The target was a bacterial carboxymuconolactone decarboxylase.

Target sequence: MTQFPIHTVDTAPEGSRPFIAGARAAFGLVPNLVGEFAESPAVIEGYRSLAGAYQKSDLTPLEREIVLIAASVENACHYCVAAHTTVTQGQHLDQTVIQAVRNGGPIADARLEALRDFATRVVRERGWVSDADVNRLIGAGYTAGNVLEVVLGVGLKTISNYVNHIAETPVDAAFQANAFTPRKAA

Starting minibinder: DDDFDDNDRDIARRFLRAFAAFADSDGDDGDTDLVEAAIDAFFKDNDKSMDDFDEEDFAELAALLLSLLI

Here is the predicted structure of the unmutated complex.
Amino acid sequence: MTQFPIHTVDTAPEGSRPFIAGARAAFGLVPNLVGEFAESPAVIEGYRSLAGAYQKSDLTPLEREIVLIAASVENACHYCVAAHTTVTQGQHLDQTVIQAVRNGGPIADARLEALRDFATRVVRERGWVSDADVNRLIGAGYTAGNVLEVVLGVGLKTISNYVNHIAETPVDAAFQANAFTPRKAA
Amino acid sequence: DDDFDDNDRDIARRFLRAFAAFADSDGDDGDTDLVEAAIDAFFKDNDKSMDDFDEEDFAELAALLLSLLI
Repeated sequence: MTQFPIHTVDTAPEGSRPFIAGARAAFGLVPNLVGEFAESPAVIEGYRSLAGAYQKSDLTPLEREIVLIAASVENACHYCVAAHTTVTQGQHLDQTVIQAVRNGGPIADARLEALRDFATRVVRERGWVSDADVNRLIGAGYTAGNVLEVVLGVGLKTISNYVNHIAETPVDAAFQANAFTPRKAA
Repeated sequence: DDDFDDNDRDIARRFLRAFAAFADSDGDDGDTDLVEAAIDAFFKDNDKSMDDFDEEDFAELAALLLSLLI
């Protein structure tokens, strides 16, 4: 008996049902993580709001996914690495870059590598990065606003990475082609 | 072959806009506008309109919107 069911529109709390119905209508599937989020309408609302805000960042679509995948690799969340890799392919984002991020770097493009490295360090150090770390990202051409937007993306993935660990979320069939074996958690 | 006609495109557009608005925000202020602007920019950047939106375009836009959920 599971404490964290993967909800359907018919089993979900009332406040979560429209979100699940929308996902099914648009994609023909409800991601397992979304089905678990549905146990708490507050979690859906919070996650959705942060995801929407993150999309408004000055980072490009590729840069946004670099941050999310890098955070998920560092947190050892195989679900999120598989899922985000899959959606980057649907978006036609540069798969040479995405595969480098999955492998822990380096990305050939020095600007994008600075971003990957910074996002990884933010997660690893729980925000206790050095002035030198920040200056390397700024020196690569990013702004102070971009520094904060990396933190926003790391925060977003902390929610999904932790839920996946706690609930032991199975990887959806749709994401299995991009399965990821995480490095041993520290 | 000819399995994505104009009716399918209209339905798909309505669902994508409603879903994007629902998935993106709680209805407060400009978040919905940004997702709709992303949809509009997608059509403009691909030199397309909803009239010539095909299955591949739908899949690409759906992948973008799915990334907001996971």

All structures and shifts in binding described here were computed, and none was checked by experiment.

## Candidate 1: L65M/L68I

With L65M/L68I, predicted affinity fell. In the binder's third helix, Leu65 had rested on target Phe27 and Leu68 on target Gln55. The variant could not be placed reliably, so its contacts were unknown. Both replacements were hydrophobic, which suggested that shape mattered at one or both sites. The starting design remained the baseline.

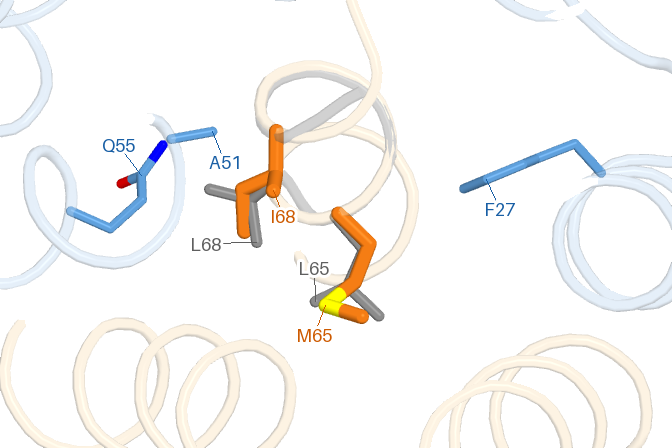
L65M/L68I near target Phe27, Ala51 and Gln55, with old side chains gray, new ones orange and target residues blue. These views use one predicted model apiece and draw its polar contacts as dashes; the description keeps to bonds found in a majority of the models.

## Candidate 2: E60K

E60K brought a predicted gain. In helix 3, the binder's glutamate had touched only target His92, whereas lysine reached Gln91 too. Binder Glu56 also met target His92, and binder Leu64 met target Gln55. Lysine's longer, flexible chain may have lain better along this polar patch. The change entered the baseline.

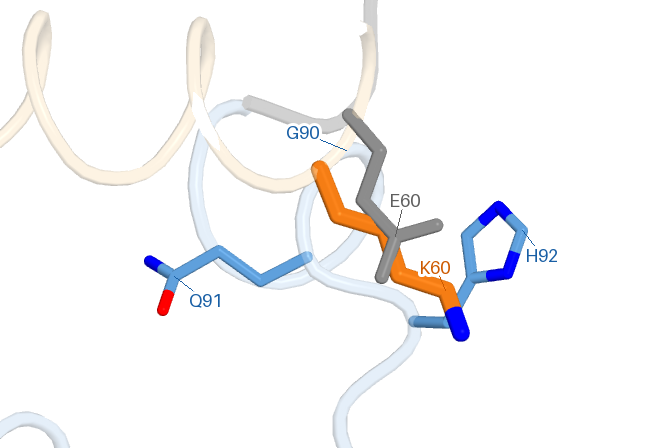
E60K beside target Gly90, Gln91 and His92.

## Candidate 3: A63Y

A63Y left predicted binding about the same. In helix 3, alanine had contacted target Gly90, and the larger tyrosine added Val87. However, the binder shifted, gaining some contacts while its Phe15 and Phe19 left target Ala26, and its Phe19 also left target Phe27. These effects may have cancelled, and the change was set aside.

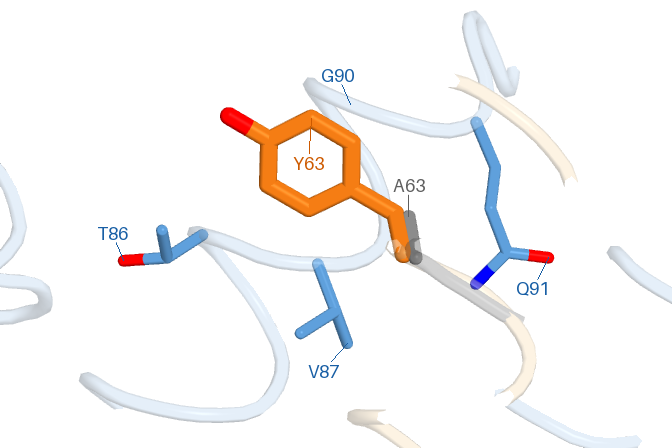
A63Y with target Thr86, Val87, Gly90 and Gln91.

## Candidate 4: D6P

Predicted affinity held level with D6P. Neither aspartate nor proline made a lasting target contact from this site, early in the binder's first helix. Proline is often tolerated near the start of a helix, which may explain the indifference. The baseline stood.

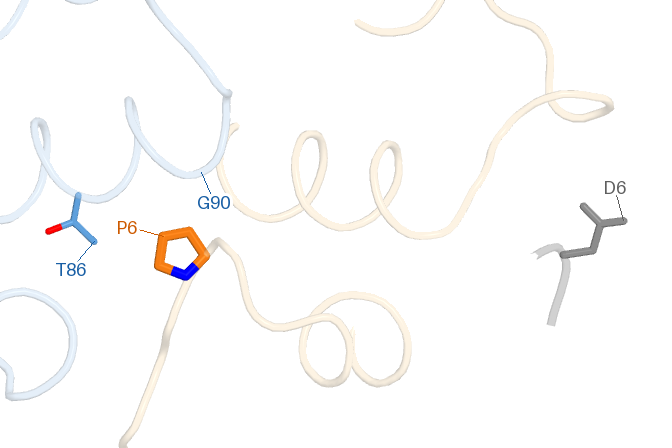
D6P, with the old binder superimposed on the new pose and target Thr86 and Gly90 drawn.

## Candidate 5: E56L/A63Y

The helix 3 pair E56L/A63Y made no appreciable difference to predicted binding. Binder Glu56 had hydrogen-bonded to target His92, which leucine only grazed. Tyr63 again reached target Val87, and the binder again shifted, losing the same phenylalanine contacts. The resemblance to A63Y alone suggested that the hydrogen bond was worth little. Neither change was kept.

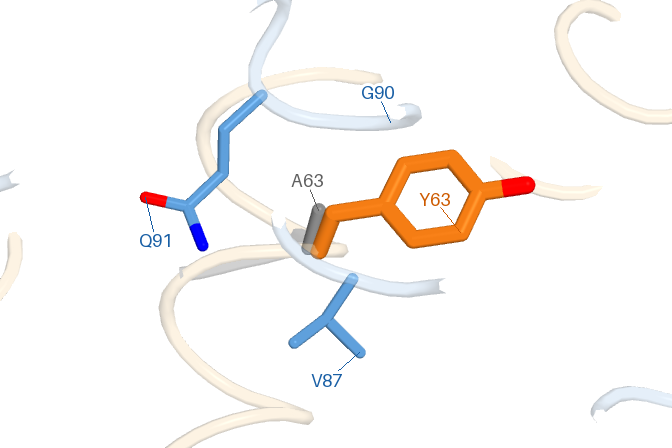
A63Y near target Val87, Gly90 and Gln91.

## Candidate 6: I70W

I70W caused a large predicted loss. The binder's terminal isoleucine had nestled among target Pro31, Ala83, His84 and Val87, its backbone hydrogen-bonded to target Tyr47 and Lys157. With tryptophan, no dependable binding arrangement emerged. Its broad double ring was probably too bulky for this pocket, and Ile70 stayed.

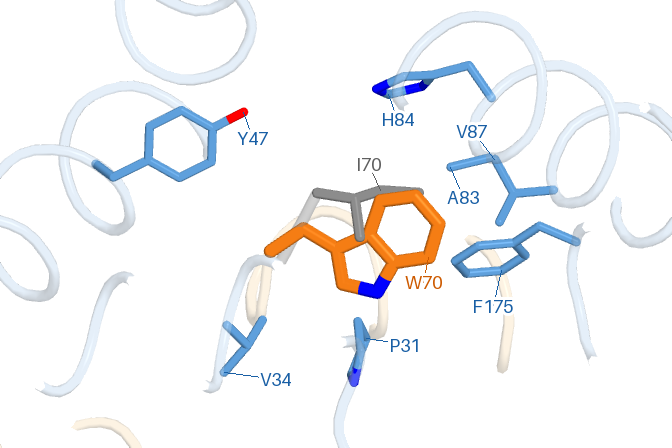
I70W overlaid on the earlier pose, amid target residues including Pro31, Tyr47, Ala83, His84 and Val87.

## Candidate 7: A38G

After A38G, predicted affinity was essentially unchanged. The alanine in binder helix 2 had touched target Gln55, and removing its methyl group ended that contact. This small interaction seemed dispensable, but the baseline kept alanine.

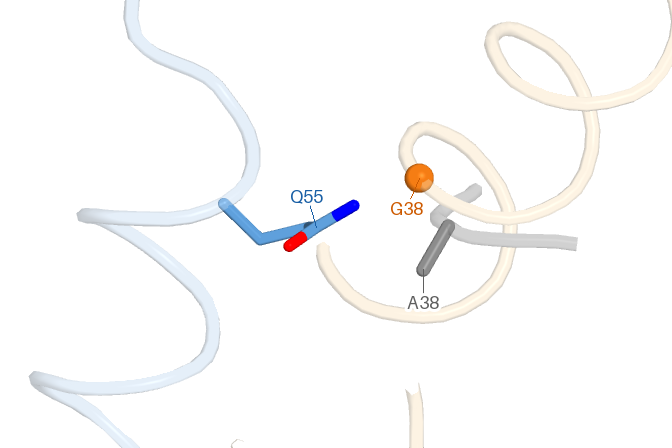
A38G next to target Gln55.

## Candidate 8: F43E/K44R

F43E/K44R was predicted to stabilize the complex. Neither original residue in binder helix 2 had steadily engaged the target, and Glu43 did not either. Arg44, however, hydrogen-bonded to the backbone of target Gln55 and Ser57, despite the nearby positive charge of target Arg64. Binder Ala41 and Asp45 gained contacts too, while binder Ala18 replaced Phe15 and Phe19 against target Ala26.

Arginine's several hydrogen-bond donors offered a plausible explanation, although the changes were not tested separately. Both were carried forward.

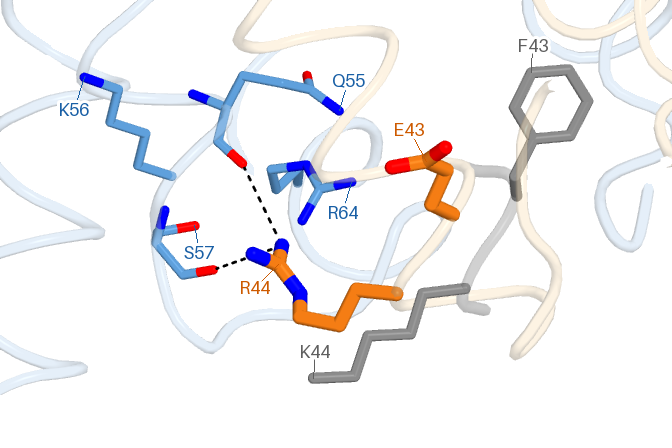
F43E/K44R with target Gln55, Lys56, Ser57 and Arg64.

## Candidate 9: L68M

Predicted affinity rose with L68M. In binder helix 3, leucine had leaned on target Gln55, and methionine extended to Ala51 as well. Elsewhere, binder Leu34 gained target Arg48, while binder Leu64 and Ile70 each lost a contact. An unbranched, flexible side chain may have fitted this stretch of target helix better. Met68 joined the baseline.

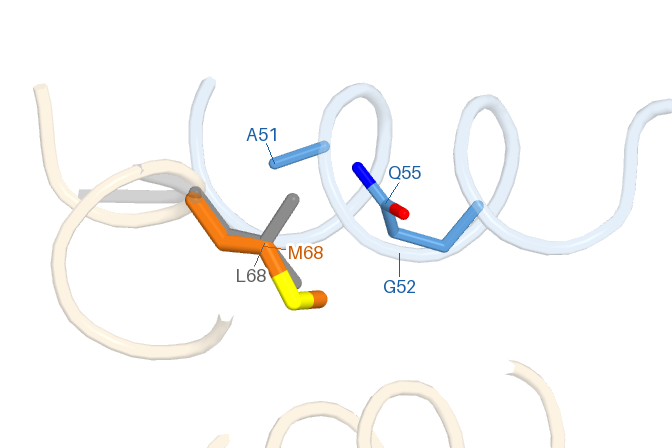
L68M against target Ala51, Gly52 and Gln55.

## Candidate 10: G30P/L34Q

For G30P/L34Q, predicted binding was weaker. Proline in the binder's loop only brushed target Arg48, as glycine had. In helix 2, Gln34 preserved leucine's contact with that arginine, but binder Ala37 lost target Gly52. A polar amide may have packed less well than leucine, though neither change was isolated. Both were dropped.

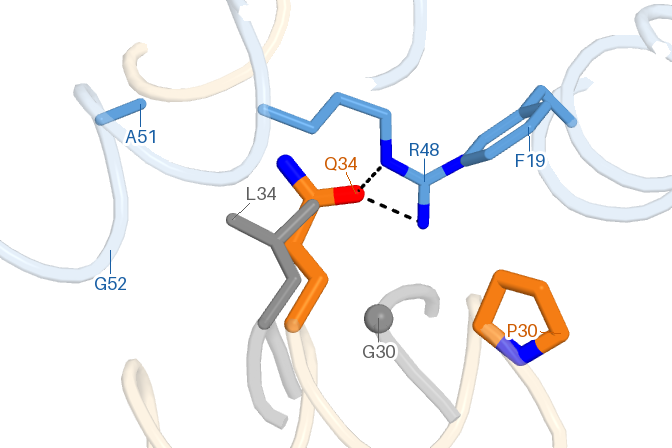
G30P/L34Q near target Phe19, Arg48, Ala51 and Gly52.

## Candidate 11: A18E/R44I

A18E/R44I was predicted to destabilize the complex. In binder helix 1, Glu18 lost alanine's contact with target Ala26, a nonpolar partner ill suited to a charge. Ile44 had no side-chain donors to replace arginine's bonds to the target backbone. Either loss could have been responsible, and the baseline was retained.

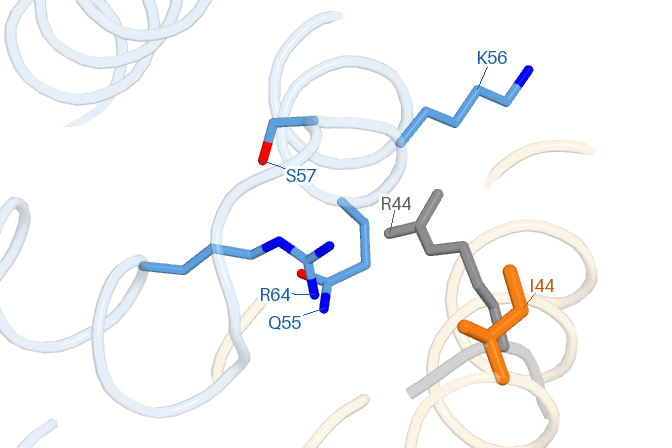
R44I beside target Gln55, Lys56, Ser57 and Arg64.

## Candidate 12: A18L/E56L

A18L/E56L gave neither a clear predicted gain nor a loss. Binder Leu18 maintained alanine's contact with target Ala26, while binder Leu56 lay against target His92 without glutamate's hydrogen bond. Position 18 apparently tolerated a larger nonpolar group, and that bond again looked expendable. The pair was not adopted.

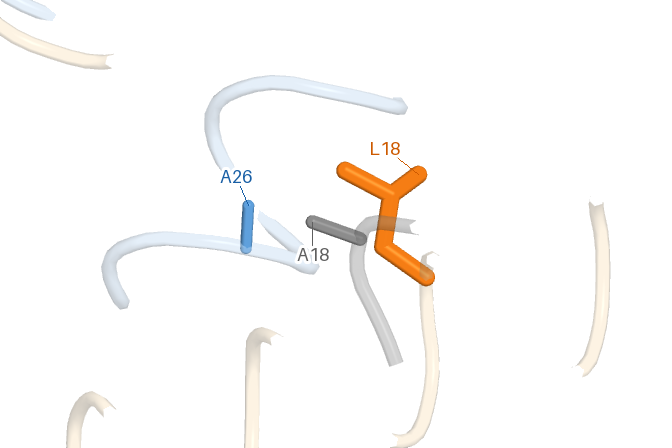
A18L facing target Ala26.

## Candidate 13: R17Y/R44A

With R17Y/R44A, predicted affinity dropped. In binder helix 1, Arg17 had only skimmed target Ala25, and tyrosine found no stable partner. Ala44 gave up the bonds to the backbone of target Gln55 and Ser57. Two losing candidates had now removed Arg44, which pointed to its value, although each carried a second change. The baseline kept both arginines.

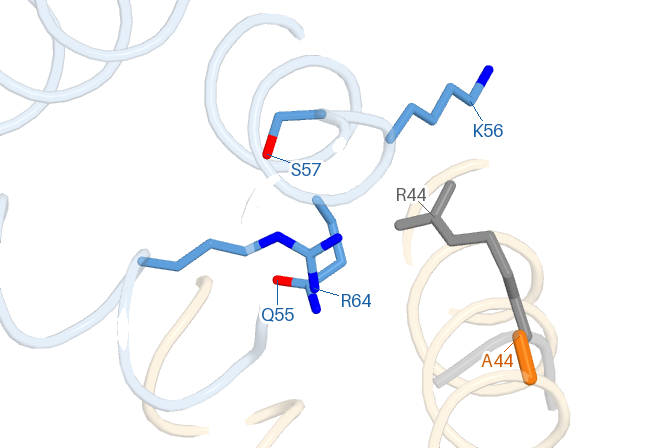
R44A with target Gln55, Lys56, Ser57 and Arg64.

## Candidate 14: A41M/L64Y

A41M/L64Y produced a predicted loss. Binder position 41 switched from target Gln55 to Lys56. Binder Tyr64 kept leucine's contact with target Gln91, added Gln55 and hydrogen-bonded to Arg64. Yet binder Leu34, Ala37 and Ala63 each lost a contact, so the added bulk may have disturbed the neighbouring fit. Both changes were discarded.

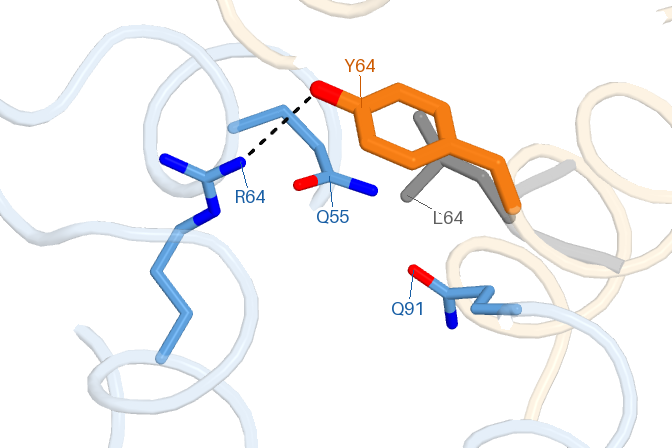
L64Y among target Gln55, Arg64 and Gln91.

## Candidate 15: G30P/A63Y

Predicted binding was stronger with G30P/A63Y. Where glycine had hardly reached target Arg48, binder Pro30 now sat against target Pro18 and Phe19, and binder Asp31 engaged Arg48. Binder position 63 traded target Gln91 for Val87 while keeping Gly90. Binder Arg44 lost its bond to target Ser57.

A63Y had been neutral on an earlier baseline, and G30P had been part of a losing pair. Their rings may have added useful nonpolar packing in this setting, but neither could be credited alone. Both were kept.

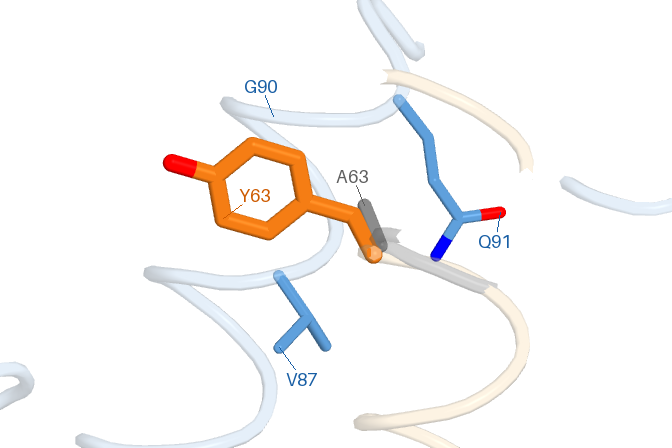
A63Y alongside target Val87, Gly90 and Gln91.

## What the target wanted

The best design was candidate 15, which carried G30P/F43E/K44R/E60K/A63Y/L68M and showed a large predicted gain over the start.

Final sequence: DDDFDDNDRDIARRFLRAFAAFADSDGDDPDTDLVEAAIDAFERDNDKSMDDFDEEDFAKLAYLLLSMLI

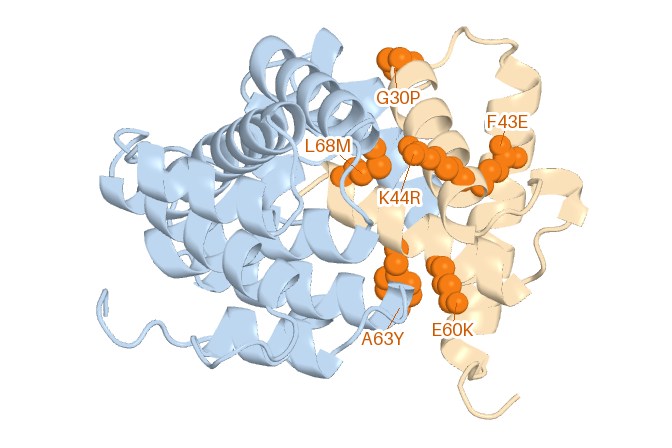
The final complex, with the target pale blue, the binder pale orange and side chains that differ from the start as orange spheres.

The predictions favored a closely fitted, nonpolar end to the binder. Ile70 sat against target Pro31 and Ala83, with backbone bonds to Tyr47 and Lys157. Binder Leu65, Leu66 and Leu69 gathered around target Phe27. Two preferences were isolated by single changes: lysine at binder position 60, along target Gln91 and His92, and methionine at 68, against target Ala51 and Gln55.

Paired changes gave less certain support to a hydrogen-bonding arginine at binder position 44, nonpolar residues at 18 and 34, and Pro30 together with Tyr63. In the final model, binder Asp31 and Asp45 also formed salt bridges with target Arg48 and Arg64, respectively.

The predictions disfavored tryptophan at binder position 70 most strongly. They also went against L65M/L68I, G30P/L34Q, both pairs that removed Arg44, and added bulk at 41 and 64 together. Extra contacts at a changed residue did not ensure a predicted gain, probably because the rest of the binder still had to fit.